Designing a minibinder for HapK

The target is the REDY-like protein HapK from Algoriphagus.

Target sequence: MKKVIITAKVEDSAKWEEGFRTHGELFKRQTCASPIHISIQEGNEVALIFEVENLDTYMKILETEGPAAMANDGVIRETVKIFVMDKEFHL

Starting binder: SRRERLRELVQKLFVEAFILYIRYGADDDDDDDIGDDERRRVRASARRILRALSELERKGIEPEIVRRLRSMLRRLLRRLES

Predicted starting complex, target first:
């Protein structure tokens, strides 16, 4: 499983969350594990954390269906950041 | 191990390629505002990533992911060369 964080600015946080919550089947096809955790901050900034079973499948579907979903939800694409966790600190 | 480090490199290249694709590769009206200098920088970045991916493909590291990343970046370059 790969742990992924995505952050972005959006046009309207409420509209974004409403649209985001309609994408459950898309995320399942992308092999995202349940749950996907989200945070919405002041200034229309959003973050999500999730795990992906198959990164190749995730990428394939994001490439073809992702842009339309982001546009529908009002994501400001030039603000998107993606982090794939690759390091650990054990206490 | 050397293979583990190369797989980590694929992951970093994946993130870089997807950020470029998300920002510049999707078909929408905001792409029309990219200036010539930014276009050249993005194309140069995509080409650097493609060269690194070609090396990883020759080494057989994560071949399915590498092939898809190369395909995605080639589409991005075609859009930016018009």
């Amino acid at each position: 499983m790969k742990k992924v964080i995505i952050t972005a600015k959006v046009e309207d946080s409420a509209k974004w969350e409403e649209g985001f919550r309609t994408h459950g089947e898309l995320f399942k096809r992308q092999t995202c594990a349940s749950p996907i955790h989200i945070s919405i901050q002041e200034g229309n900034e959003v973050a999500l954390i999730f795990e992906v079973e198959n990164l190749d499948t995730y990428m394939k579907i994001l490439e073809t269906e992702g842009p339309a979903a982001m546009a529908n939800d009002g994501v400001i694409r030039e603000t998107v950041k993606i982090f794939v966790m690759d390091k650990e600190f054990h206490l | 191990s050397r293979r583990e480090r190369l797989r980590e490199l694929v992951q970093k290249l994946f993130v870089e390629a997807f950020i470029l694709y998300i920002r510049y590769g999707a078909d929408d009206d905001d792409d029309d505002d990219i200036g010539d200098d930014e276009r050249r920088r993005v194309r140069a970045s995509a080409r650097r990533i493609l060269r690194a991916l070609s090396e990883l493909e020759r080494k057989g590291i994560e071949p399915e992911i590498v092939r898809r990343l190369r395909s995605m970046l080639r589409r991005l370059l075609r859009r930016l060369e018009s």

Every structure here is predicted, and every outcome comes from comparing computed interfaces, not from measurement.

Trial 1. Q: Does F14Y/I19R/R68I strengthen predicted binding?
A: No, it weakens it. In the parent sequence, here the starting binder, F14 rests against target L55, M59 and V84, I19 grazes target I82, and R68 forms a salt bridge with target D56. The variant has no reliable pose. Added polarity near hydrophobic residues or the loss of that bridge could be responsible.

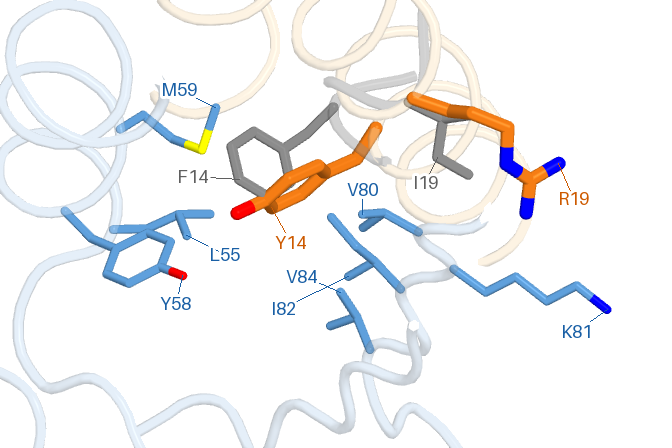
F14Y/I19R near target L55, M59, I82 and V84, with old side chains gray, new ones orange and target residues blue. The close-ups each come from a single predicted structure, whose polar contacts are dashed; the discussion ignores those that don't recur across predictions.

Trial 2. Q: May I ask whether Y21Q is bad news for predicted binding?
A: It is neither good nor bad. Y21, on the binder's first helix, lies against target E63 and hydrogen-bonds to its backbone. The variant's placement is uncertain, so whether glutamine replaces those contacts is unknown.

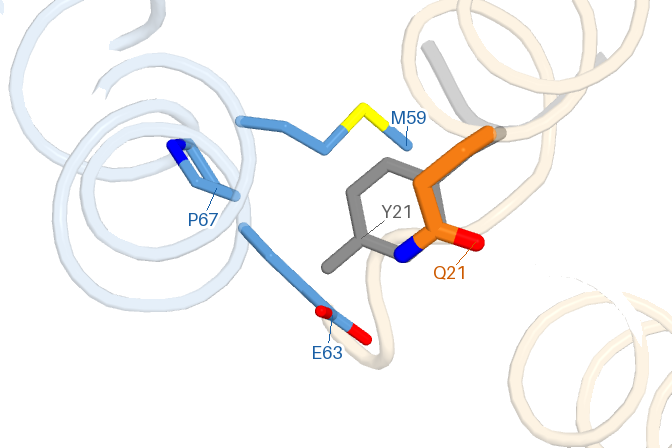
Y21Q near target M59, E63 and P67.

Trial 3. Q: True or false: the Y21W/R68Y variant and the parent sequence are predicted to bind about equally?
A: True. W21 loses the hydrogen bond but touches target P67 as well as E63. Y68, on the fourth helix, gives up the salt bridge to target D56 and hydrogen-bonds to target E63. Binder D31 also loses its bridge to target R77. Gains and losses may cancel.

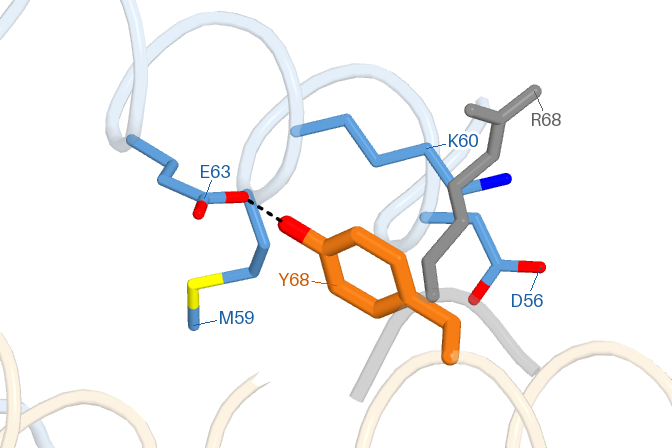
R68Y near target D56, M59, K60 and E63.

Trial 4. Q: What happens to predicted affinity when Q11R/F14M/Y21W is introduced?
A: It rises, and this becomes the parent sequence. R11 trades contact with target V84 for L55, though it sits near the like charge of target K2 instead of hydrogen-bonding to it. M14 keeps target L55 and M59 but leaves V84, and W21 preserves the contacts with target E63. Flexible methionine may fit the hydrophobic patch better, but no substitution can take sole credit.

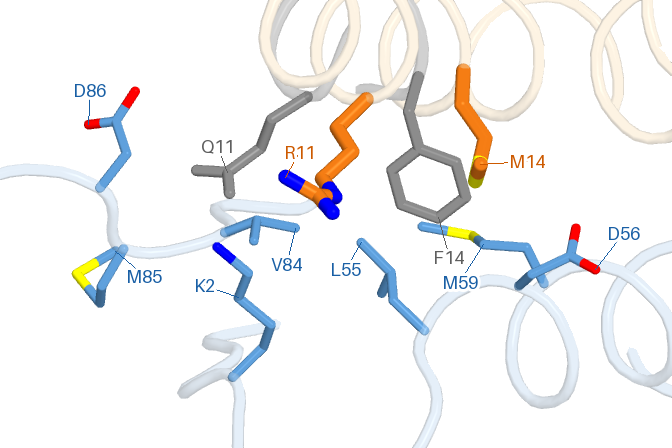
Q11R/F14M near target K2, L55, M59 and V84.

Trial 5. Q: Weaker or stronger in the predictions: the binder with D27E?
A: Neither. D27, in a binder loop, only brushes target R77, and the longer glutamate makes no lasting contact, so there seems little to lose.

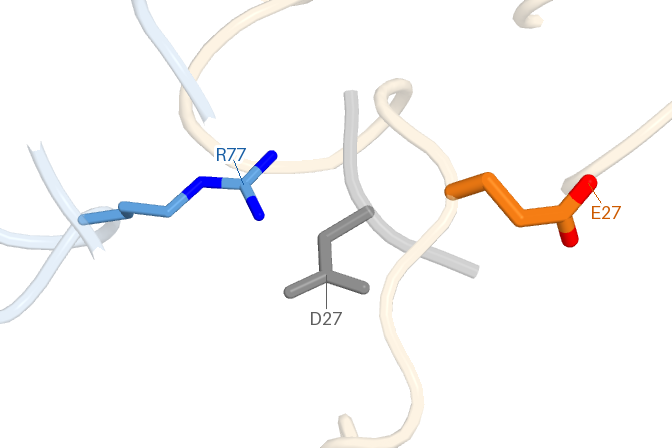
D27E near target R77.

Trial 6. Q: Does M14K strengthen modelled binding?
A: No, it gets weaker. K14 gains a salt bridge to target D56 and keeps target M59, but loses target L55, while binder I65 loses contact with D56. The new ion pair probably does not repay the cost of placing a charge in a hydrophobic patch.

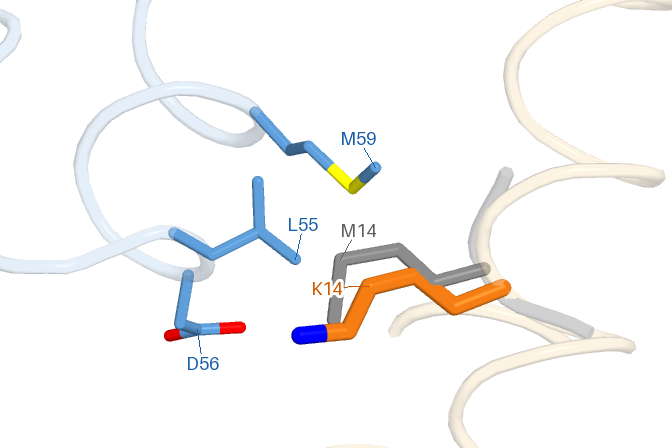
M14K near target L55, D56 and M59.

Trial 7. Q: Is F18V/R75Q bad news for predicted binding?
A: No, it is good news, and both substitutions join the parent sequence. V18 keeps target M59 and E63 and adds L62, while Q75 gives up a salt bridge to target E63. Binder V15 now reaches target M59, binder I22 reaches target L62, and R11 replaces binder R68 in bridging to target D56. The smaller valine may let the first helix settle more snugly, though neither substitution is tested alone.

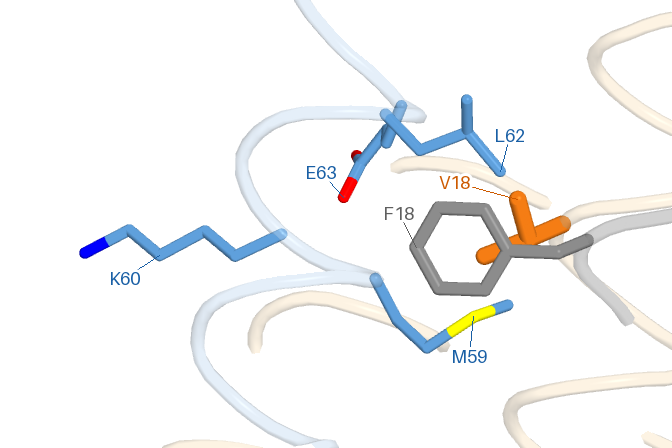
F18V near target M59, L62 and E63.

Trial 8. Q: True or false: the A26K variant and the parent sequence are expected to bind about equally?
A: True. A26, at the end of the first helix, sits against target P67, whereas lysine merely skims target R77. Binder M14 picks up target D56. The proline contact appears dispensable.

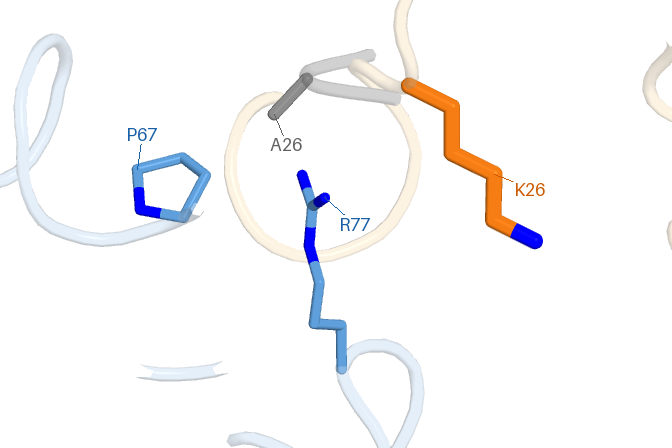
A26K near target P67 and R77.

Trial 9. Q: What happens to computed affinity with I22E/A26M?
A: It falls sharply, and no dependable pose emerges. In the parent sequence, I22 nestles among target L62, M70 and V80, and A26 touches target P67. Burying a carboxylate in that hydrophobic cluster is the likelier problem, since position 26 tolerates a long lysine, but methionine may contribute.

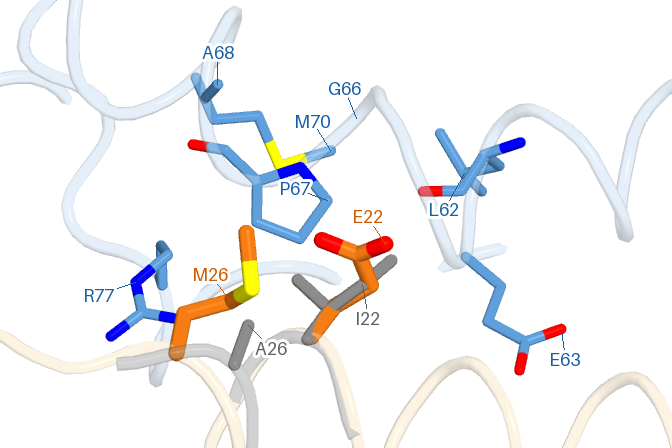
I22E/A26M, laid onto the earlier design's pose, near target L62, P67 and M70.

Trial 10. Q: Weaker or stronger in the predictions: the binder with I19T/S54D?
A: Stronger, and this becomes the parent sequence. I19 lies against target I82, while the smaller T19 only grazes target V80 and I82, and binder V15 gains contact with I82. Position 54, on the third helix, has no persistent target contact before or after. The contacts do not clearly explain the gain.

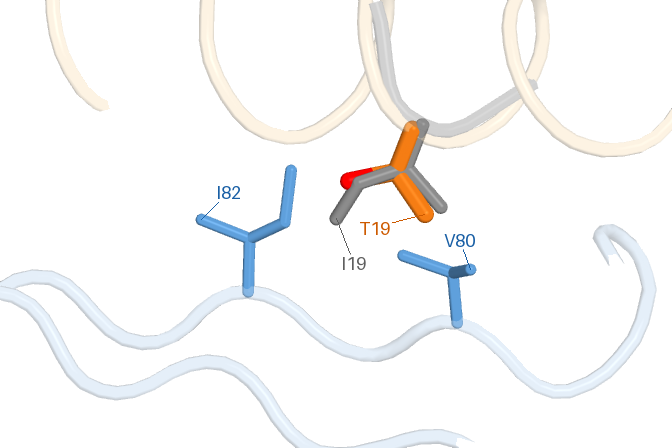
I19T near target V80 and I82.

Trial 11. Q: Does I22T/R23F/D30E strengthen predicted binding?
A: No, it weakens it greatly, and the variant cannot be placed reliably. Threonine offers target L62, M70 and V80 less hydrophobic surface than I22 does. Phenylalanine lacks the side-chain donors of R23, which hydrogen-bonds to the backbone of target V80. E30 retains a negative charge that, in the parent sequence, lies near target E78. Their separate effects are unknown.

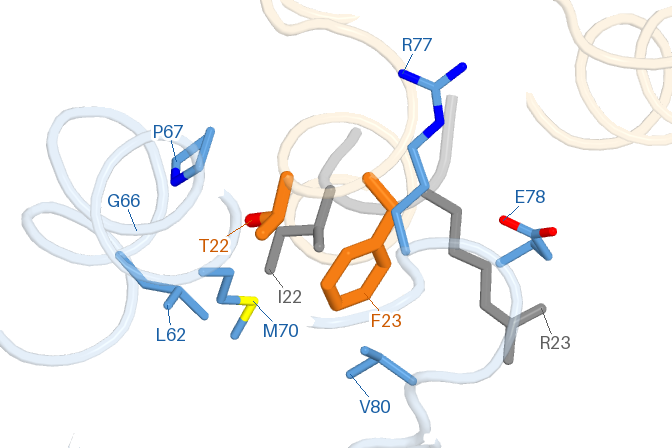
I22T/R23F near target L62, M70, E78 and V80.

Trial 12. Q: Might I ask whether A26Q/D27W is bad news for modelled binding?
A: It is neither good nor bad. Q26 leaves target P67, but W27 now lies against target P67 and R77. Binder I22 gains P67 and loses a backbone hydrogen bond to R77, while binder V15 loses target M59. The extra aromatic contact seems only to offset these losses.

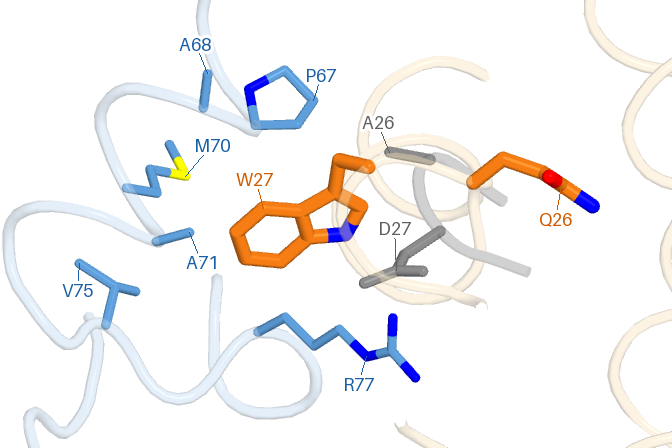
A26Q/D27W near target P67, M70 and R77.

Trial 13. Q: True or false: the I22V/R23E variant and the parent sequence are predicted to bind about equally?
A: False; the variant fares worse. V22 keeps target L62 and M70 but no longer reaches V80. E23 touches target R77 and E78 but loses the hydrogen bond to V80's backbone. Both positions thus let go of the same target residue, a plausible cause.

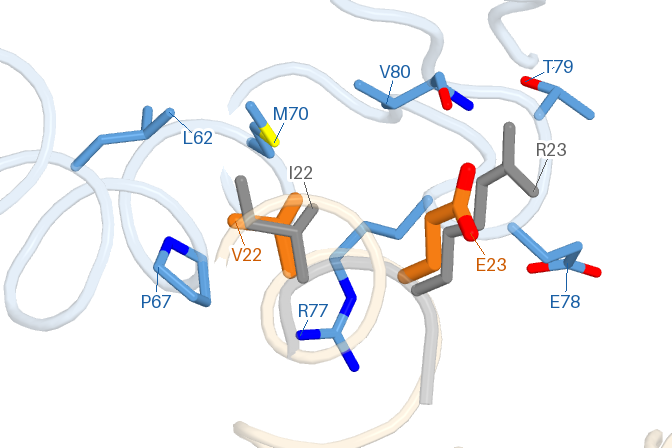
I22V/R23E near target L62, M70, E78 and V80.

Trial 14. Q: What happens to expected affinity when V15Y/W21K/Y24R is introduced?
A: It drops steeply, with no trustworthy pose. In the parent sequence, V15 fits against target M59 and I82, W21 contacts and hydrogen-bonds to target E63, and Y24 just skims target E78. Tyrosine may be too bulky at 15, and lysine lacks tryptophan's broad face, but the causes cannot be separated.

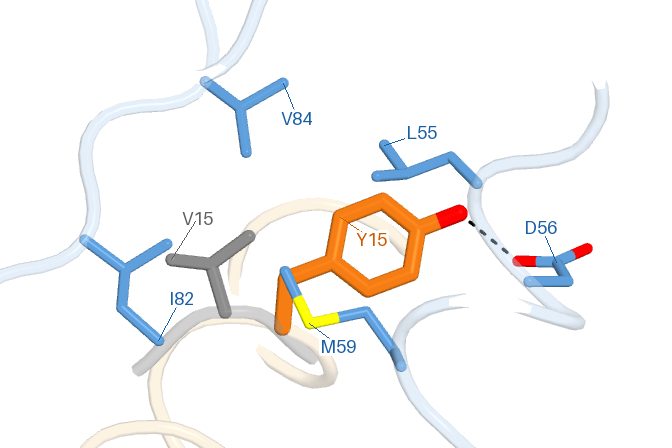
V15Y near target L55, M59, I82 and V84.

Trial 15. Q: Weaker or stronger in the predictions: the binder with R23E alone?
A: Weaker. E23 again touches target R77 and E78 without hydrogen-bonding to the backbone of target V80. Glutamate cannot donate that bond and brings negative charge beside E78, which probably explains the loss. This substitution could account for trial 13 by itself, leaving the effect of I22V unclear.

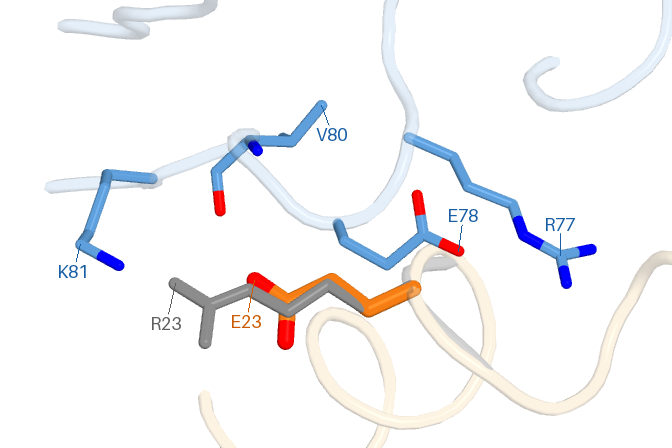
R23E near target R77, E78 and V80.

Trial 16. Q: Does R68Y strengthen predicted binding?
A: Yes, and it is carried forward. R68 forms salt bridges with target D56 and E63 but also presses against positively charged target K60. Y68 keeps the K60 contact and hydrogen-bonds to E63, while binder V18 gains target L62 and binder M14 loses target L55. A neutral ring may suit the lysine better. The same substitution, paired with Y21W, brings no gain in trial 3, so its value may depend on context, such as having R11 to pair with D56.

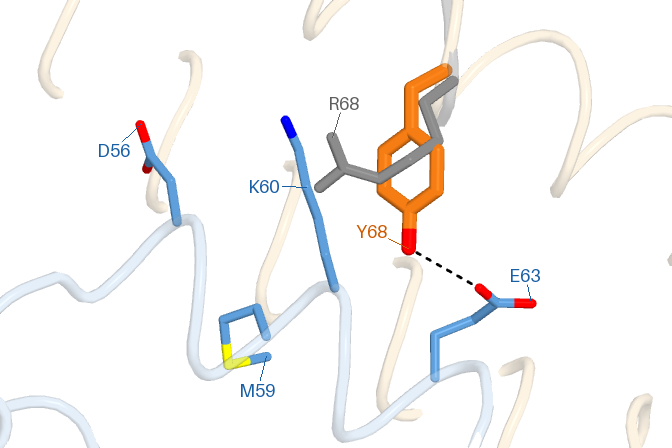
R68Y near target D56, K60 and E63.

The best design overall carries Q11R/F14M/F18V/I19T/Y21W/S54D/R68Y/R75Q. It is predicted to bind far better than the starting binder, and its interface is modelled with confidence.

Final binder: SRRERLRELVRKLMVEAVTLWIRYGADDDDDDDIGDDERRRVRASARRILRALDELERKGIEPEIVRYLRSMLRQLLRRLES

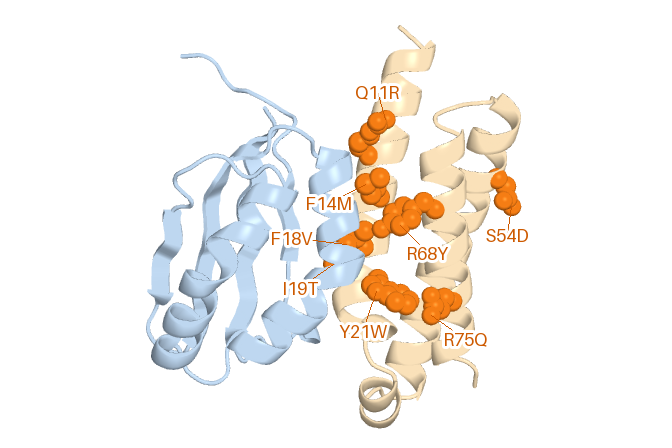
The final complex, with the target pale blue, the binder pale orange and side chains that differ from the start as orange spheres.

What does HapK want from a binder? The predictions favor a first helix that lays moderately sized hydrophobic side chains, here M14, V15, V18 and I22, across target M59, L62, M70, V80 and I82. Around that core they favor specific polar partners: binder R23 for the backbone of target V80, and aromatic W21 and Y68 for target E63, with Y68 also resting on target K60. Salt bridges from binder R11, K12 and D30 to target D56, D86 and R77, respectively, complete the modelled interface, though none is tested alone.

The predictions disfavor lysine at binder position 14 and glutamate at 23. Polar or charged side chains at 22 and a bulky ring at 15 also look risky, although that evidence comes from combined substitutions. Binder positions 26 and 27 accept several replacements without any predicted gain.